Substitutions in an antibody Fv directed at a DUF4258 domain-containing protein

The binder covers a surface made of a helix, the loop after it, and neighbouring strands and turns on a DUF4258 domain-containing protein from Alphaproteobacteria. All structures and binding outcomes here are computed, not measured.

Target sequence: MLFYSAHADAVIAARKIEKIWVEKTLAAPDWIEPDPADLTVSRAFKQIEDFGNRVLRVAYRPIGADILVITVFFDRGARR

Starting Fv: VH: EVQLVESGGGLVQPGGSLRLSCAASGFTSSLAVTHWVRQAPGKGLEWVASIAWIDLNTYYADSVKGRFTISADTSKNTAYLQMNSLRAEDTAVYYCARSLGLGILDYWGQGTLVTVSS VL: DIQMTQSPSSLSASVGDRVTITCRASQSISNYLAWYQQKPGKAPKLLIYSASTLQSGVPSRFSGSRSGTDFTLTISSLQPEDFATYYCQQYPRRPLTFGQGTKVEIK

Predicted starting complex, target first:
């Protein structure tokens, strides 16, 4: 199951990010890496074709078979 | 419960074509990705292709690009692998498998055998 | 592409033995590695993901660990039903790649 924290919902709304972009990123990320500040958190990255090929970063925590989305933004500095 | 059933395997001559089906049933998710993974007789596992159900984006191993096409019919919850220009090295059991994102293959079908012989 | 190298290619062990299988990634993959069990004539079955997290329904005698790019699957007390071939797999980078497999035979 996919869940959103209250913070994730707020930033998605404030930054006008579409949840479908978050779902695409988690379904088939281009890459992932651990969050250096919190090793229970991972970052999934995907280039979003529908939005100028910008790279979306989704910070998430796996909880068993579920995924909790912690925050989301377009990362201008993202490099593989 | 999630179940995946492959069909369409068989014997085919080199240069021939075959279409495999992967019928899915049970719980579905927007994060679902269907993968084809093959296993040549007595050999290991090789990823072949993937299709993400949310946007139908497709991904292929270099060994099959230009010859194989993965597709999906959302009304039937079925993915397909169209295999053209078949070669002897394509002989394998073909499994369909599912991930809920990330490429962790948590459900697998029983496999369908494809034999390519001259 | 990320290559996964398993060792040993095969091993024989007795019921009750501790069995260890290793897998090395050709570059850093953090903990993004899964282990599968495949019995003869059957499809693979997911055992472990995230290097060390057991899939639901998998017996606790199975465990996984990571040291750098080296990954280990351990069976603490081998059972007759554990006769199988085991594969590691890295994700999510495409191509998804598997180790060549380790066949475990029970004496």
């Amino acid at each position: 199951m996919l869940f959103y924290s209250a913070h994730a919902d707020a930033v998605i709304a404030a930054r006008k990010i579409e949840k479908i972009w978050v779902e695409k990123t988690l379904a088939a990320p281009d890459w992932i890496e651990p969050d250096p500040a919190d090793l229970t958190v991972s970052r999934a990255f995907k280039q979003i074709e529908d939005f100028g090929n910008r790279v979306l970063r989704v910070a998430y925590r796996p909880i068993g078979a579920d995924i909790l989305v912690i925050t989301v933004f377009f990362d201008r500095g993202a490099r593989r | 419960e999630v179940q995946l059933v492959e069909s369409g395997g068989g014997l085919v001559q080199p240069g021939g074509s075959l279409r495999l089906s992967c019928a899915a049933s049970g719980f579905t998710s927007s994060l679902a990705v269907t993968h084809w993974v093959r296993q040549a007789p007595g050999k290991g596992l090789e990823w072949v292709a993937s299709i993400a159900w949310i946007d139908l984006n497709t991904y292929y191993a270099d060994s099959v690009k230009g010859r194989f096409t993965i597709s999906a019919d959302t009304s039937k919850n079925t993915a397909y692998l169209q295999m053209n220009s078949l070669r002897a090295e394509d002989t394998a059991v073909y499994y369909c498998a599912r991930s809920l994102g990330l490429g962790i293959l948590d459900y697998w079908g029983q496999g369908t055998l494809v034999t390519v012989s001259s | 592409d990320i290559q996964m190298t398993q060792s040993p290619s095969s091993l024989s062990a007795s019921v009750g033995d501790r069995v260890t299988i290793t897998c090395r990634a050709s570059q850093s993959i953090s903990n993004y590695l899964a282990w599968y069990q495949q019995k003869p004539g059957k499809a693979p079955k997911l055992l472990i993901y995230s290097a060390s997290t057991l899939q639901s329904g998998v017996p606790s005698r199975f465990s996984g660990s990571r040291s750098g790019t080296d990954f280990t699957l351990t069976i603490s007390s081998l059972q007759p039903e554990d006769f199988a071939t085991y594969y590691c797999q890295q994700y999510p980078r495409r191509p998804l790649t598997f180790g060549q497999g380790t066949k475990v035979e029970i004496k």

HC and LC mark the binder's heavy- and light-chain residues; residues without a prefix are the target's. Numbering is sequential along each chain rather than by an antibody scheme. Each step modifies the incumbent, the best design so far, and its substitutions are kept only where stated.

Step 1. With HC Leu100Trp/LC Ser30Ile, the binder likely ranks below the starting design. HC Trp100 reaches Met1 and hydrogen-bonds to the Ala65 backbone, while LC Ile30 adds Glu33 to the serine's contact with Pro34. However, HC Leu31 leaves Leu26 and Ala27 on the helix, and HC Leu102 loses its backbone hydrogen bond to Leu26. These losses may outweigh the gains, though neither substitution is isolated.

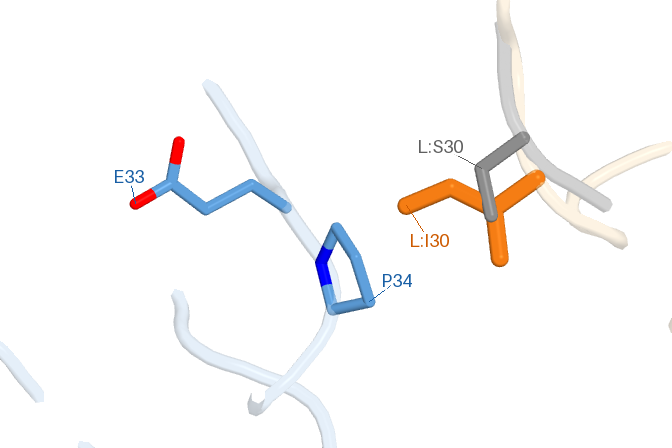
LC Ser30Ile beside Glu33 and Pro34, with the old side chain gray, the new one orange and target residues blue. Here and below, any dashes link polar atoms that lie close in one sampled model; a bond that most other predictions lack is treated as absent in the text.

Step 2. The HC Ser30Gly form is predicted to perform worse than the incumbent. This CDR-H1 serine grazes Glu23 and Ala27, and glycine grazes only Ala27. Hydrogen bonds from HC Leu102 to Leu26 and from LC Tyr49 to Gly64 also disappear, suggesting that the serine helps seat the binder.

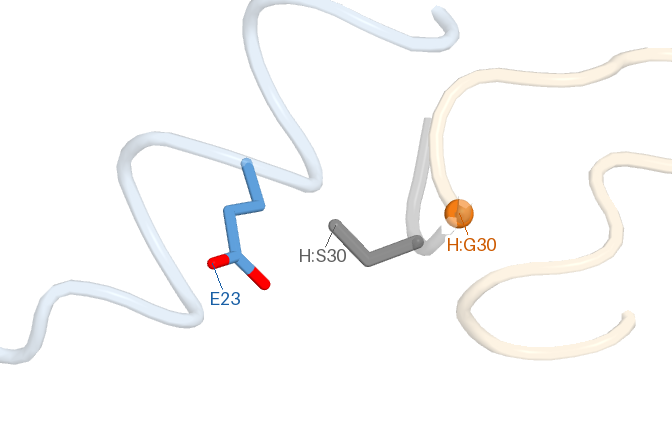
HC Ser30Gly beside Glu23.

Step 3. For HC Phe27Lys/HC Ser30Ala, predicted binding strength shrinks. HC position 27 has no stable target contact before or after, and alanine gives up the serine's light contacts. The bond between HC Leu102 and Leu26 is again lost. A role for the serine hydroxyl would fit, but the lysine may also disturb CDR-H1.

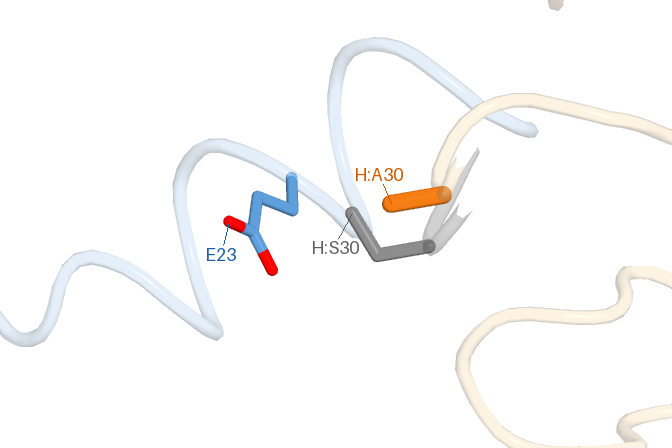
HC Ser30Ala beside Glu23.

Step 4. The HC Ile54Glu/HC Leu102Met variant is expected to be a far weaker binder than the incumbent. HC Ile54 in CDR-H2 normally rests against Ile20, Glu23 and Lys24, and HC Leu102 in CDR-H3 against Tyr60. The variant cannot be placed reliably, so its contacts are unknown. A carboxylate near Glu23 is one plausible cost.

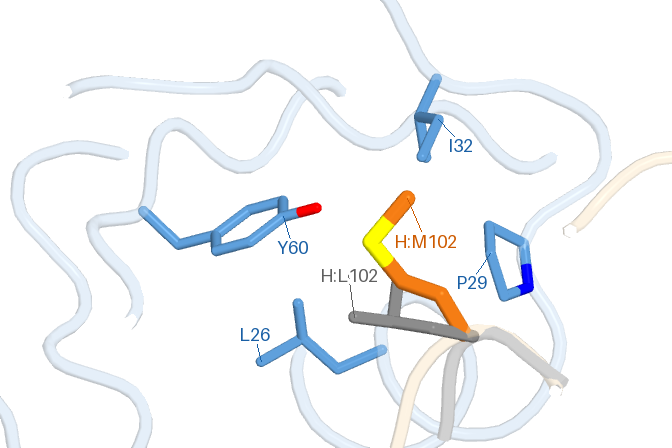
HC Leu102Met laid onto the earlier design's pose, with Leu26, Pro29, Ile32 and Tyr60.

Step 5. With LC Tyr32Asp, the binder likely ranks alongside the incumbent. The CDR-L1 tyrosine covers Ile32, Glu33 and Pro34 and hydrogen-bonds to Ser42 and the Glu33 backbone, whereas aspartate merely brushes Ile32. The contacts do not explain why this loss is tolerated.

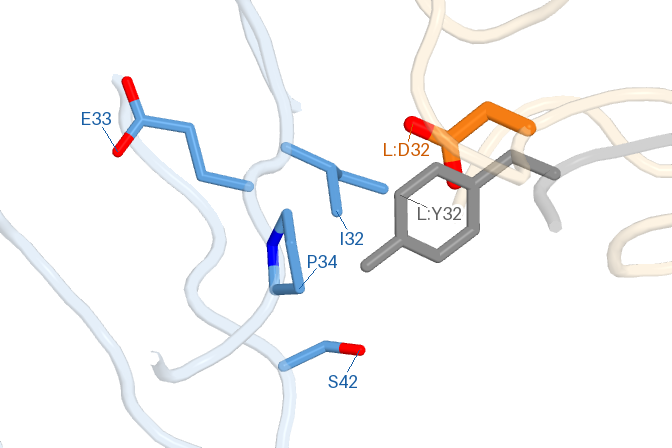
LC Tyr32Asp with Ile32, Glu33, Pro34 and Ser42.

Step 6. The HC Leu100Gly form is predicted to perform far better and becomes the incumbent. The leucine only skims Ile67, and glycine makes no lasting contact. Elsewhere, LC Arg93 gains packing against Arg80, which hardly explains so large an effect. Removing a bulky hydrophobic side chain may let CDR-H3 settle more favorably.

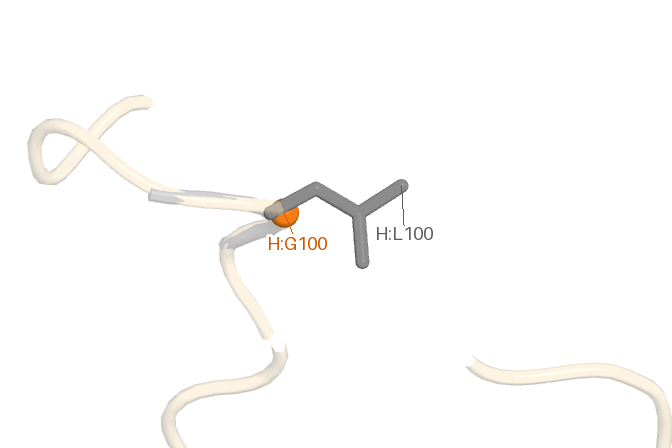
HC Leu100Gly, with no target residue near enough to draw.

Step 7. For HC Leu102Arg, computed binding strength falls. In the incumbent, the leucine lies against Pro29 and Tyr60 and forms backbone hydrogen bonds with Leu26 and Ala27. Arginine keeps Tyr60 and reaches Pro62 but loses those bonds, and HC Ser30 loses a hydrogen bond to Glu23. A long, charged side chain seems ill suited to this largely nonpolar patch.

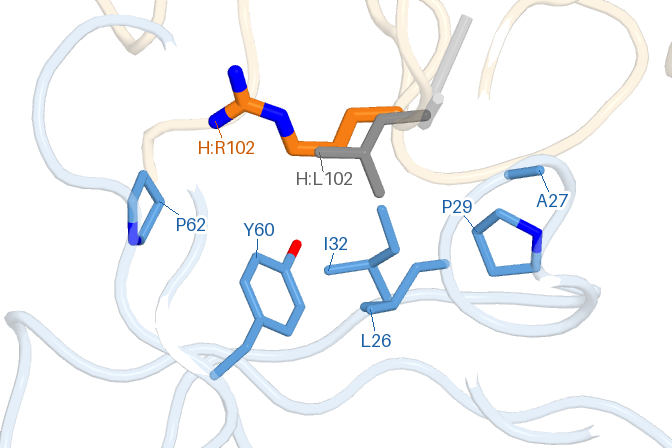
HC Leu102Arg among Leu26, Ala27, Pro29, Ile32, Tyr60 and Pro62.

Step 8. The HC Val33Leu variant is modelled as much the weaker binder. Either side chain at this CDR-H1 position meets Ala27, but leucine costs the hydrogen bonds from HC Ser30 to Glu23, HC Tyr59 to Lys46 and HC Leu102 to Leu26. Its extra length probably props the heavy chain away from the helix.

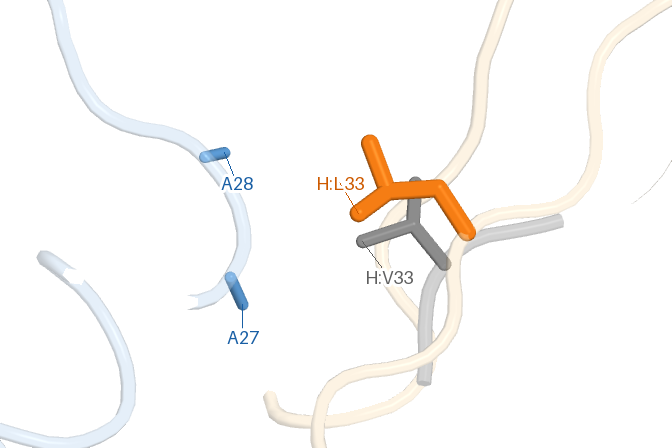
HC Val33Leu beside Ala27 and Ala28.

Step 9. With LC Tyr49Phe, the binder likely ranks level with the incumbent. This framework tyrosine now makes only glancing contact with Gly64, and phenylalanine has no stable contact. The hydroxyl appears to contribute little.

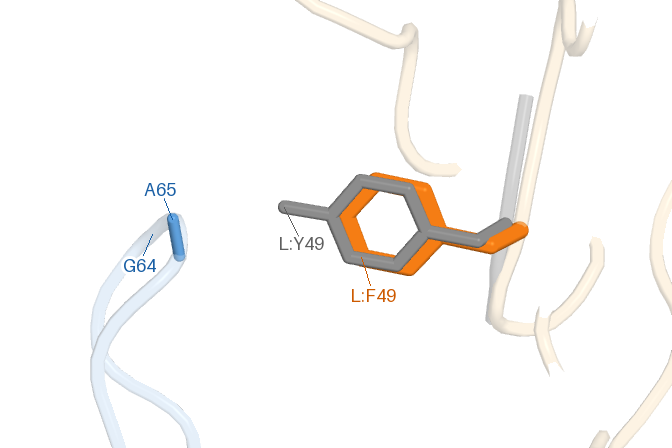
LC Tyr49Phe near Gly64 and Ala65.

Step 10. The HC Ile54Gln/LC Tyr49His form is predicted to perform far worse than the incumbent. No dependable binding arrangement emerges. As in step 4, a polar residue replaces the isoleucine that lies along Ile20, Glu23 and Lys24. Glutamine is neutral, so lost hydrophobic packing fits both results better than charge alone, although neither step isolates this position.

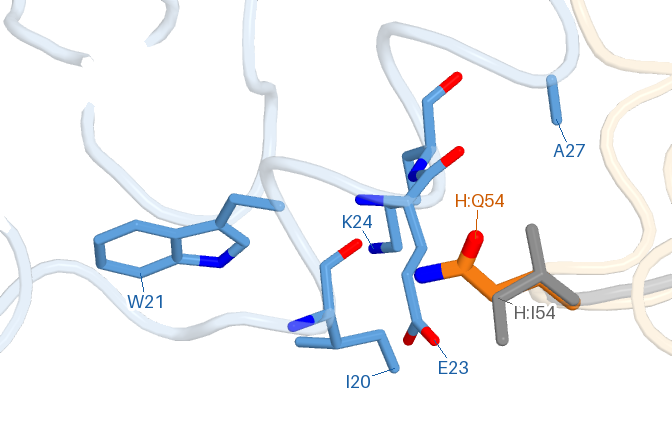
HC Ile54Gln laid onto the earlier design's pose, with Ile20, Trp21, Glu23, Lys24 and Ala27.

Step 11. For LC Ser30Trp, predicted binding strength grows, and the variant becomes the incumbent. Serine contacts only Pro34, while tryptophan spans Glu33 and Pro34. Its broad ring plausibly covers more of this strand, and aromatic rings often stack well on proline. Isoleucine reaches the same residues in step 1, where HC Trp100 obscures its effect.

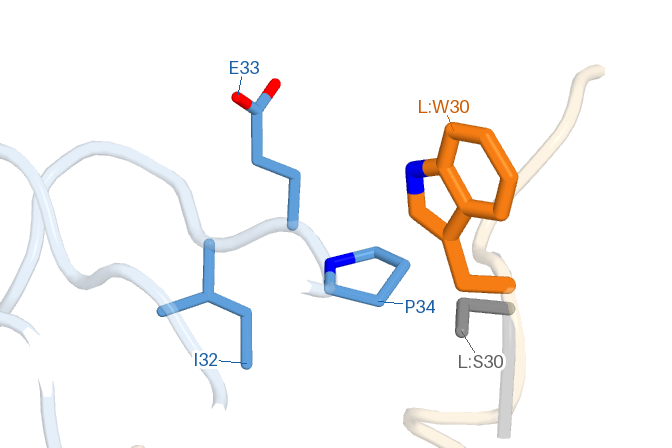
LC Ser30Trp with Ile32, Glu33 and Pro34.

Step 12. The HC Gly100Leu reversion is expected to be the weaker binder. Neither residue holds a target contact, so direct interactions offer no explanation. The result agrees with step 6 and again suggests an effect on loop shape.

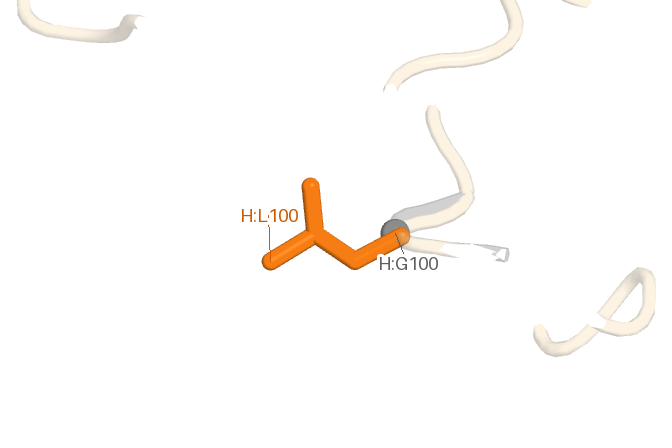
HC Gly100Leu, with no target residue near enough to draw.

Step 13. With HC Leu31Phe/HC Ile54Ala, the binder likely ranks far below the incumbent. Phenylalanine keeps Glu23 but trades Leu26 and Ala27 for Met1, Leu2 and Ile67, while alanine retains only Lys24. The binder shifts, losing hydrogen bonds from HC Tyr59 to Lys46 and HC Leu102 to Ala27. Either substitution could spoil the fit against the helix.

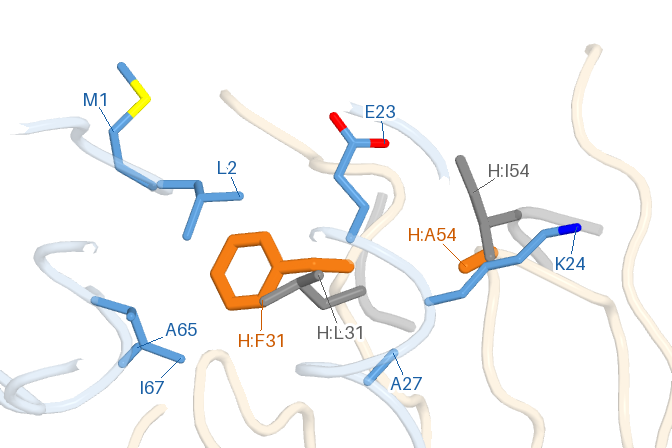
HC Leu31Phe/HC Ile54Ala with Met1, Leu2, Glu23, Lys24, Ala27, Ala65 and Ile67.

Step 14. The HC Gly100Asp/HC Gly103Tyr form is predicted to perform better and becomes the incumbent. Neither glycine has a stable target contact. HC Tyr103 now lies on Ala28 and Pro29 and hydrogen-bonds to the Pro29 backbone, while HC Asp100 just grazes Ile67. Nearby, HC Leu102 moves from Pro29 to Ile32 and loses its Ala27 bond, and LC Pro92 gains a backbone bond with Ile32. The tyrosine's contacts offer a plausible explanation, but the gain can be assigned only to the pair.

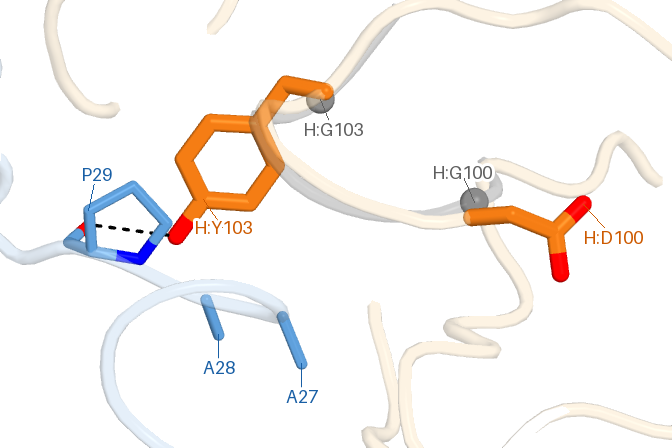
HC Gly100Asp/HC Gly103Tyr with Ala27, Ala28 and Pro29.

Step 15. For HC Leu31Trp, modelled binding strength declines. Tryptophan keeps Leu26 and Ala27 and adds Leu2 and Ile67, but it leaves Glu23, which also loses its hydrogen bond from HC Ser30. As step 13 suggests, a large aromatic residue here may unsettle CDR-H1 on the helix.

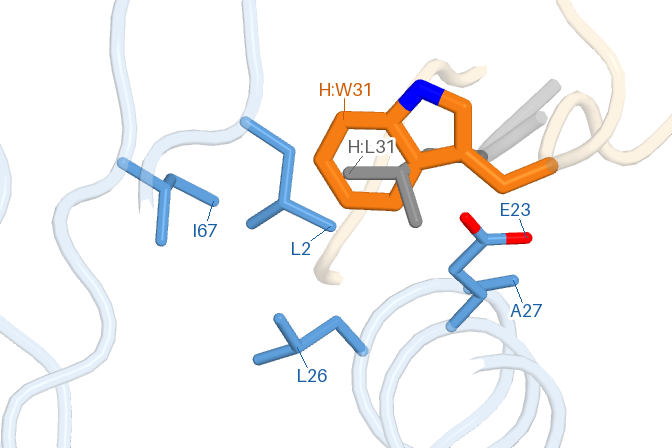
HC Leu31Trp among Leu2, Glu23, Leu26, Ala27 and Ile67.

Step 16. The LC Tyr49Arg/LC Tyr91Arg variant is predicted to bind neither more strongly nor more weakly than the incumbent. LC Arg49 exchanges a hydrogen bond to the Gly64 backbone for packing against Ala65. In CDR-L3, LC Arg91 brushes Ile32 as the tyrosine does. Such light contacts may explain the tolerance.

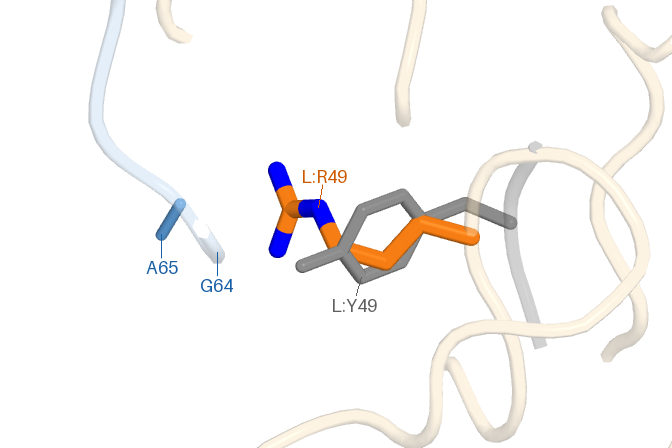
LC Tyr49Arg near Gly64 and Ala65.

The best design comes from step 14 and differs from the start by HC Leu100Asp/HC Gly103Tyr/LC Ser30Trp. It is predicted to bind far better than the starting Fv, and its interface is modelled with confidence.

Final Fv: VH: EVQLVESGGGLVQPGGSLRLSCAASGFTSSLAVTHWVRQAPGKGLEWVASIAWIDLNTYYADSVKGRFTISADTSKNTAYLQMNSLRAEDTAVYYCARSDGLYILDYWGQGTLVTVSS VL: DIQMTQSPSSLSASVGDRVTITCRASQSIWNYLAWYQQKPGKAPKLLIYSASTLQSGVPSRFSGSRSGTDFTLTISSLQPEDFATYYCQQYPRRPLTFGQGTKVEIK

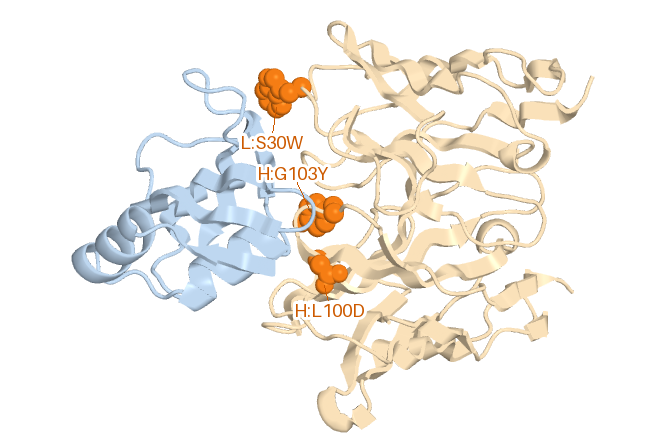
The whole final complex, with the target pale blue, the binder pale orange and side chains that differ from the start as orange spheres.

The predictions favor closely fitted aliphatic side chains on the target helix: HC Leu31, HC Val33 and, judging from paired substitutions, HC Ile54. HC Ser30 supports them by bonding to Glu23, and HC Leu102 combines nonpolar packing with a backbone bond to Leu26 that several lower-ranked variants lose. Beyond the helix, they favor tryptophan at LC 30 over Glu33 and Pro34, and a small residue at HC 100, either glycine or aspartate paired with HC Tyr103 over Ala28 and Pro29. LC 32, 49 and 91 appear more permissive. The predictions argue against bulky hydrophobic residues at HC 100, larger ones at HC 31 or 33, polar or very small ones at HC 54, arginine at HC 102, and removal of the HC Ser30 hydroxyl.